Engineer: Here are the target, protein ARV from Brassicaceae, and a 66-residue minibinder to start from.

Target: MSSIIFIDLILHKTKAYRHLLFNVFNQESVNIQVGDSKRWSVYDSEFYYQWSKEKQFHVGDSLLFENNNKVNDVFEISGDLEFLYCDPISPVAVHKTGHDLVKLTEPGIHYFISSEPGHCEAGLKLQVVVGPTANVPKLSPLERLTRWLDSFMFNHH

Starting design: SRMAEVIRQERRMASAMRQLQQVVAQLTVAEARGPESPESRRLEAEFARLKLVYAGAWARKMEALQ

Predicted complex (target, then binder):
């Protein structure tokens, strides 16, 4: 119950009053347009890395992917190597509308690629580092490294 | 040779792990000053990038062992 409520506010003033108050009280969640004005398309190989490095992401935020859905899609990938090698074979989720709003529900690294041949390899891939909400204690950097390494080694035995 | 490639990738893994440990130390300091600084954001991005460097080197090592 988030940014869709805001659009309803524009169209239905009476119902929207309760939704407006709800959104004011939930001011930690934001919608972030992937790539800003450049949206989700092939540019240089470093564009989405540099874009994401400048942004702050937290649990409860949403990513908006805008693209020509005849050219690109959005595959959510869970594995480090699948992301590195642009392997779309086992996605966690698939989004194909060209205006997909994807909620970030867990802290940690989230991966997104285009499955269109050659596009991910050309740089149409996105890694976001998602922080917890303010109410959840953050693990120390050492503990985060230790847990990542343990998980990586377990998944590739 | 395959053994030379294995050794090369093991060296890359060790280098990436040393860099990860350096980033952990820097991030520990940055987080003590405040949780959401520009320094912390850059360090988090570098942390994530180095994990991929390590993972890639590991994968190339495993390929060479086959």

How does the binder sit?

Analyst: All the structures and binding effects here are predicted by computer, and none is measured. Two binder helices meet the target. On helix 1, M17, L20, V24 and L27 lie along the target's P141, L142, L145 and L149. Binder E31 and E44 both form salt bridges with target K138 and R144, while E36, in the connecting loop, hydrogen bonds to target H58. Helix 2 runs from the target's Q56, K53 and Y49 to a largely hydrophobic surface that includes L81, F83, Y85, W148 and F152.

Engineer: What happens with the substitution M17V on helix 1?

Analyst: It underperforms the starting design in silico. Methionine rests against target L149, whereas the valine variant has no reliably predicted placement. A short, branched side chain may lack the reach, and it also suits a helix less well.

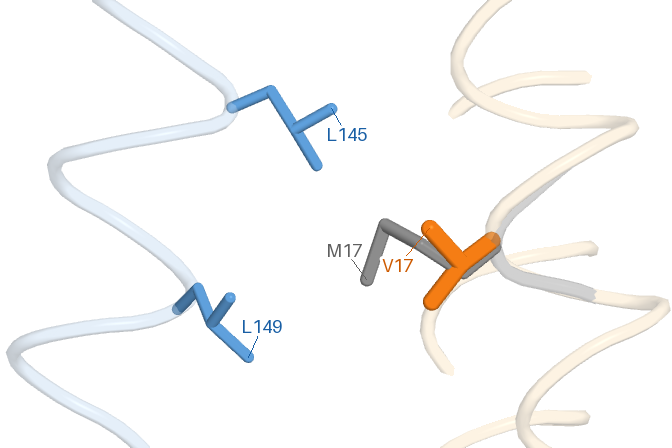
M17V overlaid on the earlier pose near target L145 and L149, with the old side chain gray, the new one orange and target residues blue. These views use one predicted model apiece and draw its polar contacts as dashes; the discussion ignores those that don't recur across predictions.

Engineer: And E44S with A55D, both on helix 2?

Analyst: That variant scores below the starting design, which is still the running best. Serine gives up the salt bridges to target K138 and R144. D55 keeps alanine's contact with target F152 and adds a hydrogen bond to H156, but the binder shifts and its E31 loses K138 and P141. The lost charge pairing may outweigh the new bond.

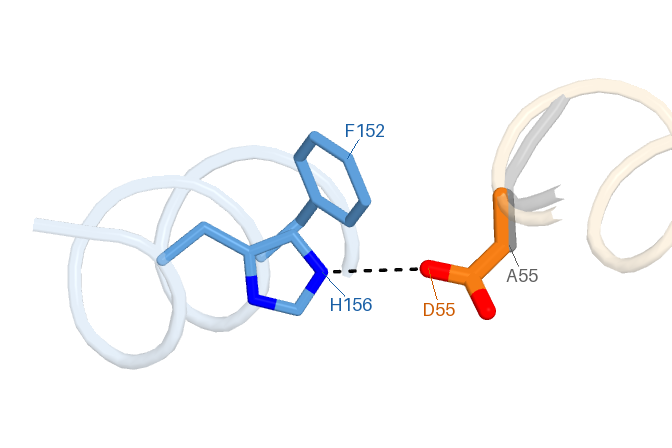
A55D beside target F152 and H156, with the old binder overlaid on the new pose.

Engineer: How does L27V fare together with F47Y?

Analyst: Far below the running best, and its docking is uncertain. Binder L27 ordinarily touches target P141, and F47 lies against R144 and L145. Shortening one and adding a hydroxyl to the other could disturb that packing, though I cannot divide the blame.

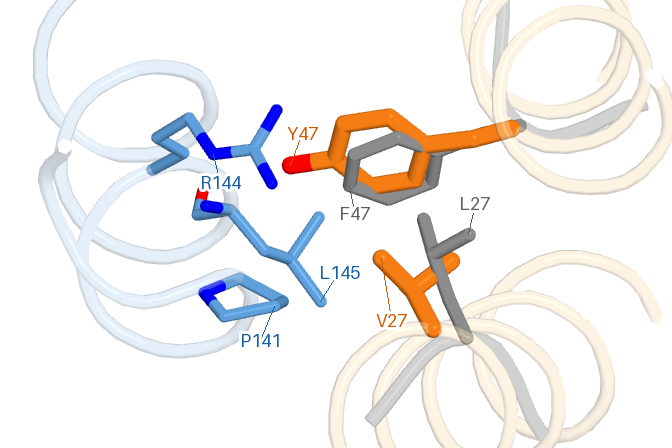
L27V and F47Y near target P141, R144 and L145.

Engineer: What about F47L with its neighbor A48D?

Analyst: The pair underperforms in silico. Leucine loses the ring's contacts with target R144 and L145. Alanine only grazes target I109, Q127 and V129, and aspartate finds no stable partner. Binder E36 also lets go of target Q56 and H58, so the disturbance seems to spread into the loop.

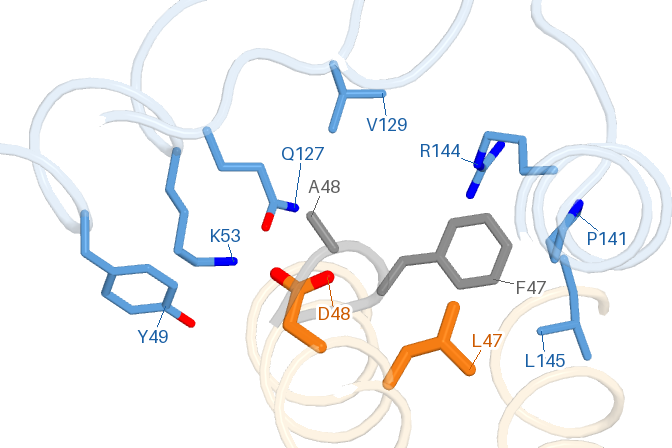
F47L and A48D with target residues including Q127, V129, R144 and L145.

Engineer: Suppose the substitutions are E36D and L52I.

Analyst: They score below the running best, with no dependable pose. Both preserve chemistry but alter shape. Aspartate may be too short to reach target H58 from the loop, and isoleucine may fit less well than leucine against target D80 and F83.

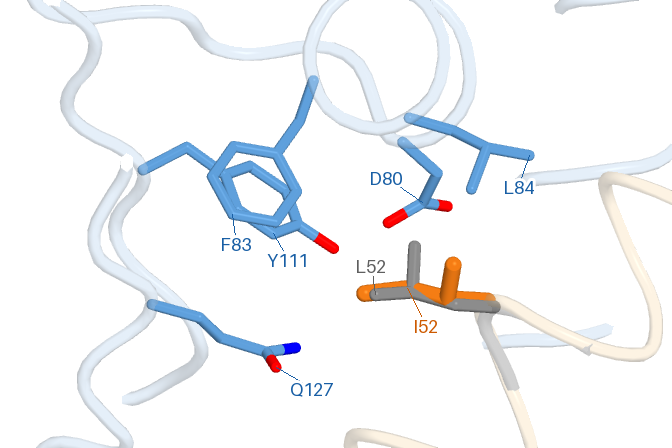
L52I overlaid on the earlier pose near target D80, F83 and Y111.

Engineer: What does K51Y do alone?

Analyst: It underperforms heavily in silico, and the model cannot place the binder with confidence. Lysine's flexible chain lies against target W148. A rigid ring may be too bulky there, even beside another aromatic.

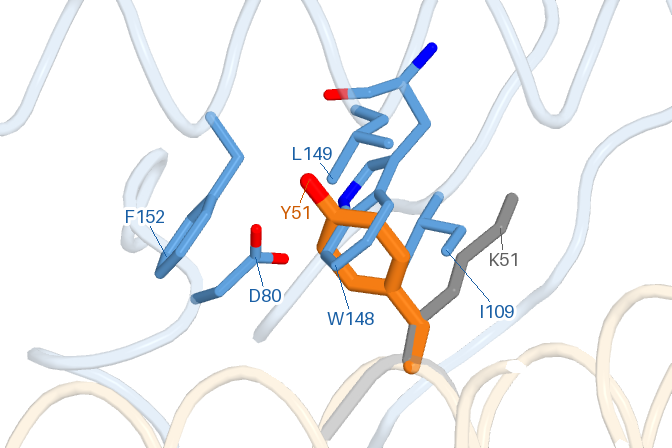
K51Y overlaid on the earlier pose near target I109, W148 and F152.

Engineer: And L27V paired with R41I?

Analyst: This variant scores below the running best. V27 still touches target P141, and I41 still touches Q56, as arginine does. Elsewhere, binder E46 gains a hydrogen bond to target Y49, but binder E31 and E36 lose packing against target K138, P141 and H58. The cost may lie in those indirect changes.

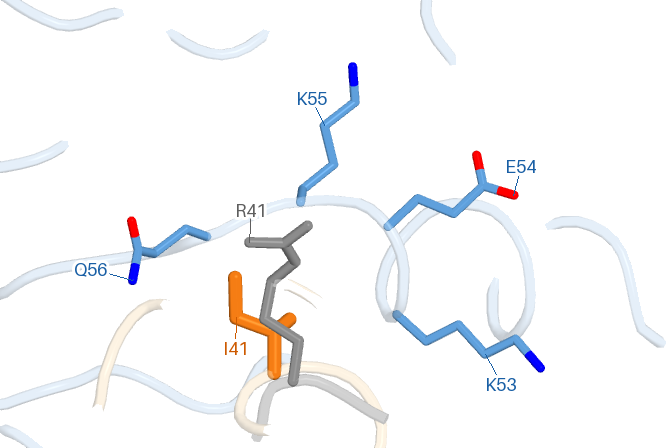
R41I beside target K53, K55 and Q56.

Engineer: How do E46M and R60Q, on helix 2, compare?

Analyst: They outperform the starting design in silico, and this variant becomes the running best. Q60 hydrogen bonds to target Y85, which arginine only brushes. M46, like the glutamate, hardly meets target Y49. Binder R49 gains a salt bridge with the target's own E46, and binder R42 and A45 pick up target K53 and Y49, although W58 loses target L81. Removing an acid may ease that charge pairing, but neither substitution is tested alone.

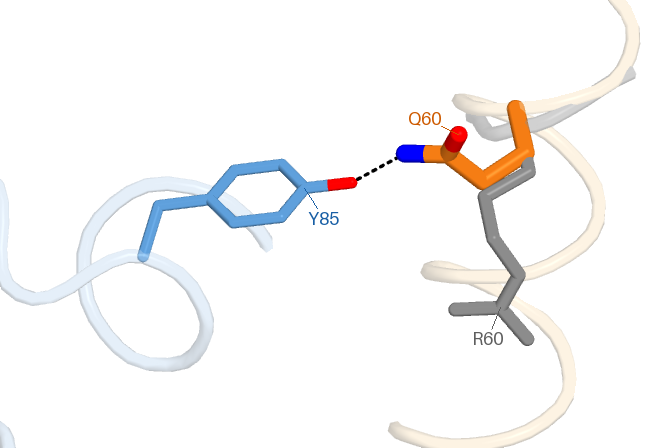
R60Q beside target Y85.

Engineer: On that background, what about E31P with R41K?

Analyst: It scores far below the running best and has no trustworthy pose. Proline removes the acid that pairs with target K138 and R144, and can distort the end of helix 1. Lysine keeps the charge at binder position 41, next to target Q56, but its separate effect is unknown.

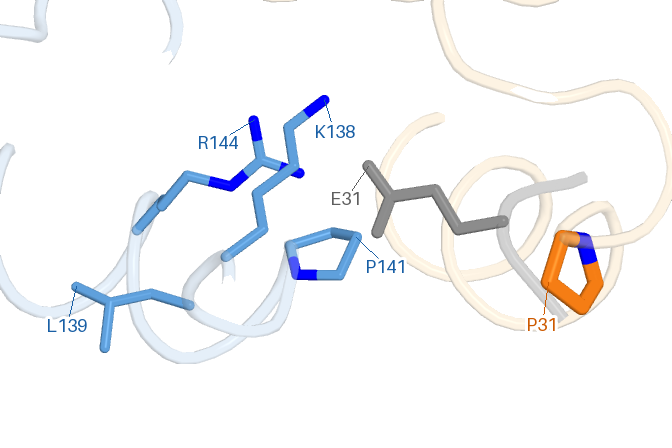
E31P overlaid on the earlier pose near target K138, P141 and R144.

Engineer: What comes of A45M?

Analyst: It outperforms the running best in silico and is carried forward. Alanine touches target Y49 and K53. Methionine keeps both and extends to S52 and V129, so its long, flexible side chain probably fills space that alanine leaves empty.

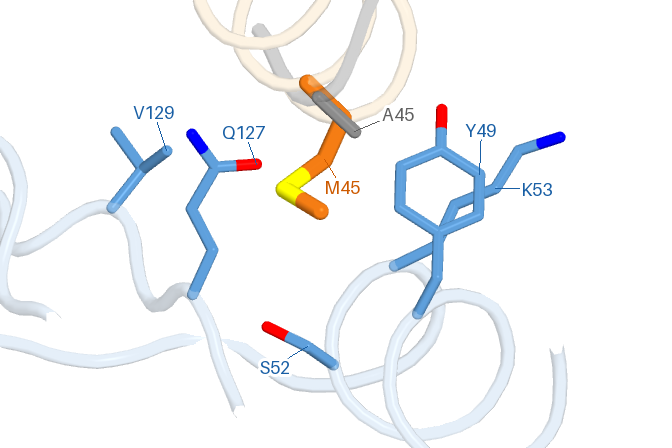
A45M among target Y49, S52, K53 and V129.

Engineer: And L27S with M45S?

Analyst: That pair scores far below the new running best, with no clear docking. Small polar serines replace the leucine on target P141 and the methionine against Y49, S52, K53 and V129. Both helices probably lose hydrophobic packing at once.

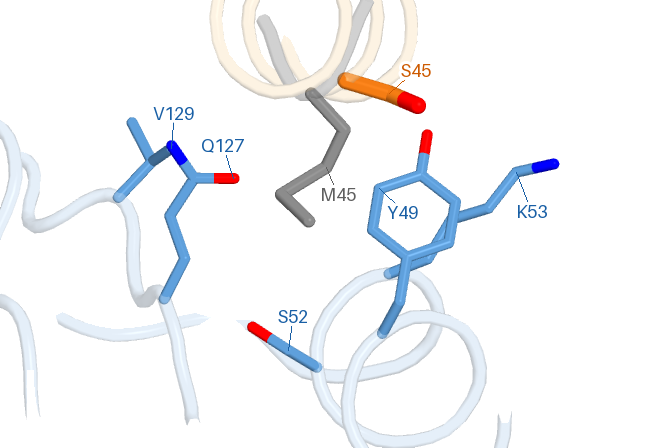
M45S overlaid on the earlier pose near target Y49, S52, K53 and V129.

Engineer: What about V24T and L27R, both on helix 1?

Analyst: They underperform by a wide margin in silico, and no pose is reliable. Binder V24 normally nestles against target P141, L142 and L145, with L27 also on P141. Threonine brings a hydroxyl to that nonpolar patch, and arginine brings positive charge near target K138 and R144. Either could be costly.

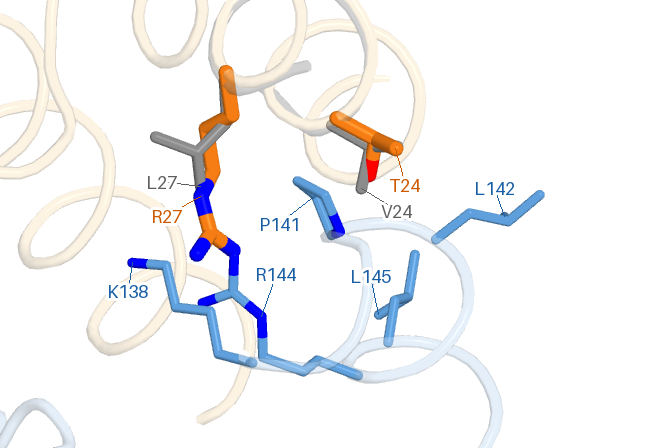
V24T and L27R overlaid on the earlier pose near target K138, P141, L142, R144 and L145.

Engineer: How does E31P do alongside A55G?

Analyst: Far below the running best, with its position unresolved. Proline again removes the salt bridges to target K138 and R144. Glycine takes away the methyl group on target F152 and may loosen helix 2.

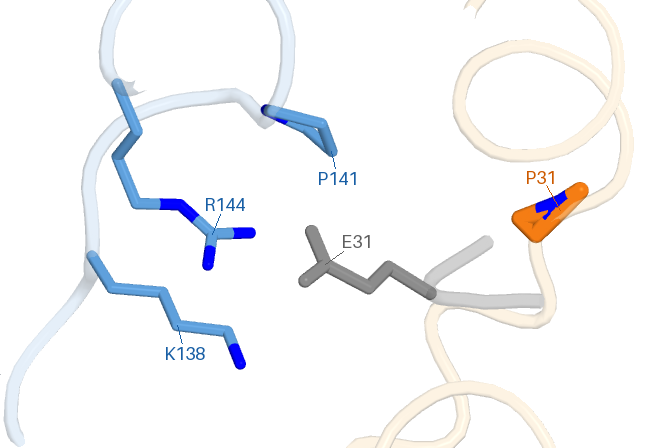
E31P overlaid on the earlier pose beside target K138, P141 and R144.

Engineer: Take E44N with W58F.

Analyst: The variant underperforms sharply in silico. Neutral asparagine cannot form the salt bridges with target K138 and R144, and only skims V129 and R144. Phenylalanine keeps target F152 and H156 but misses L81, which tryptophan reaches in the running best. Binder Y54 gains target F152, while E31 loses packing on K138 and P141. Lost charge and a smaller ring may both contribute.

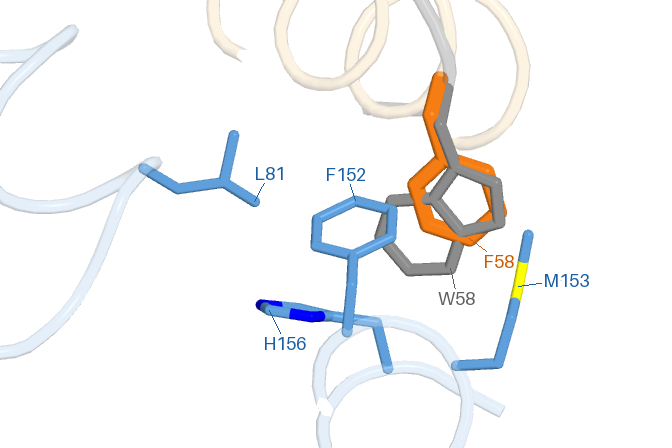
W58F near target L81, F152, M153 and H156.

Engineer: And E31D combined with K51W?

Analyst: It scores far below the running best, without a credible placement. Aspartate retains the charge but has less reach toward target K138 and R144. Tryptophan puts a large ring beside target W148, which may crowd it as tyrosine seems to.

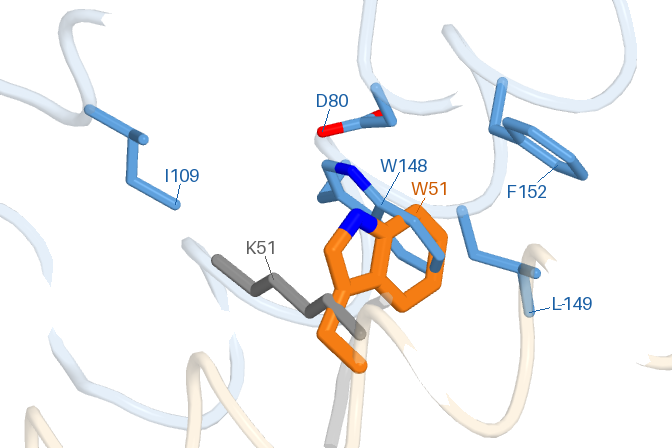
K51W overlaid on the earlier pose near target I109, W148 and F152.

Engineer: What about F47M with K51Q?

Analyst: This variant outperforms the running best by a wide margin in silico, so both substitutions stay. Q51 keeps lysine's contact with target W148 and adds L145. M47 only brushes target P141 and R144, whereas phenylalanine presses against R144 and L145. Binder P35 and M45 gain backbone hydrogen bonds with target K138 and Y49, and E44 reaches target V129. Some packing goes, including binder R41 on target Q56, but R41 now hydrogen bonds to the target backbone. Two flexible, neutral side chains may let the binder settle better, though the credit cannot be split.

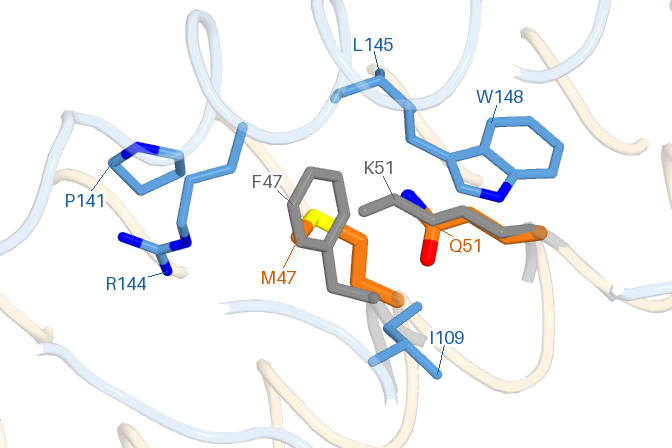
F47M and K51Q near target P141, R144, L145 and W148.

Engineer: From there, what does R41V do?

Analyst: It scores below the running best. Arginine hydrogen bonds to the backbone of target S52, K55 and V129 and lies against K53 and F57. Valine touches only Q56, and binder M45 loses its backbone bond to target Y49. Binder R42 picks up target K53, but that apparently cannot replace arginine's long reach and hydrogen bond donors at position 41.

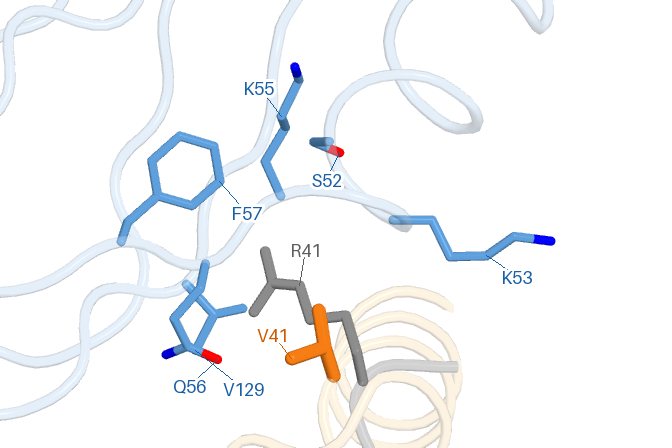
R41V among target S52, K53, K55, Q56, F57 and V129.

Engineer: How about V24A and Y54W?

Analyst: They score about level with the running best, which stays in place. Alanine keeps target P141 but gives up L142 and L145. Tryptophan keeps target W148 and L149 and trades M153 for F152. Binder T28 gains target P141 as E31 loses it, and M17 loses target L149. Gains and losses may cancel, or both positions may be tolerant.

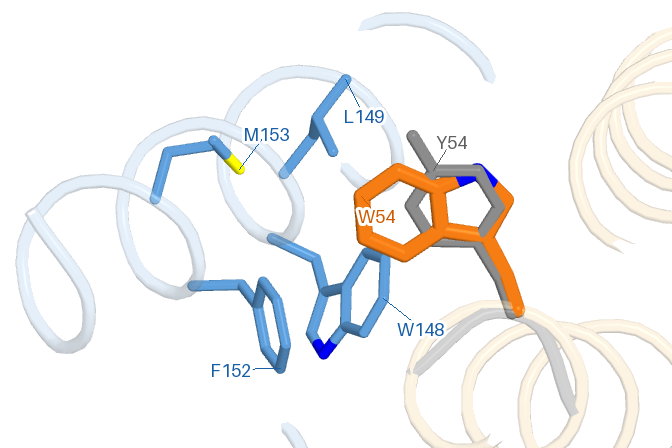
Y54W beside target W148, L149, F152 and M153.

Engineer: And E36K with W58N?

Analyst: The pair underperforms badly in silico. Lysine still touches target Q56 but loses the hydrogen bonds to Q56 and H58. Asparagine keeps only target F152, leaving L81 and H156. Binder R41 also loses its bonds to the backbone of target S52 and K55, and P35 its bond to K138. Some new packing appears nearby, but both the loop and the far end of helix 2 look less well anchored.

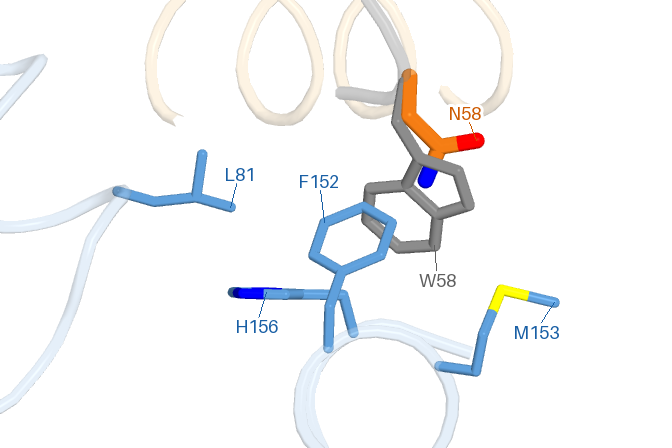
W58N near target L81, F152, M153 and H156.

Engineer: Which design comes out best overall?

Analyst: The one carrying A45M, E46M, F47M, K51Q and R60Q. It scores far above the start, and its interface is predicted with confidence.

Final design: SRMAEVIRQERRMASAMRQLQQVVAQLTVAEARGPESPESRRLEMMMARLQLVYAGAWAQKMEALQ

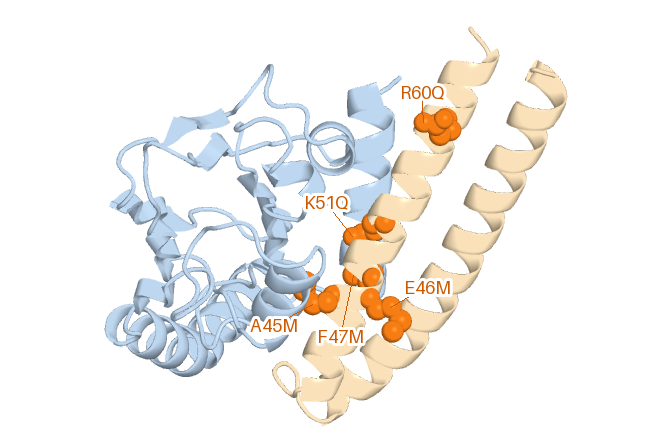
The whole final complex, with the target pale blue, the binder pale orange and the side chains that differ from the start as orange spheres.

Engineer: So what does this target want from a binder?

Analyst: The predictions favor hydrophobic side chains along target P141 to M153, supplied by binder M17, L20, V24, L27 and Y54, with W58 spanning target L81, F152 and H156. They favor glutamates at binder 31 and 44 facing target K138 and R144, and at 36 facing H58. Single substitutions support methionine at 17, methionine at 45 against target Y49 and K53, and arginine at 41 for bonding to the target backbone. Methionine at 47 with glutamine at 51 is favored as a pair, as is methionine at 46 with glutamine at 60, which reaches target Y85.

The predictions argue against a bulky ring at binder 51 and valine at 17 or 41. With less certainty, because the changes come in pairs, they also disfavor shortening or removing those glutamates, shrinking W58, and putting polar side chains on the hydrophobic face of helix 1.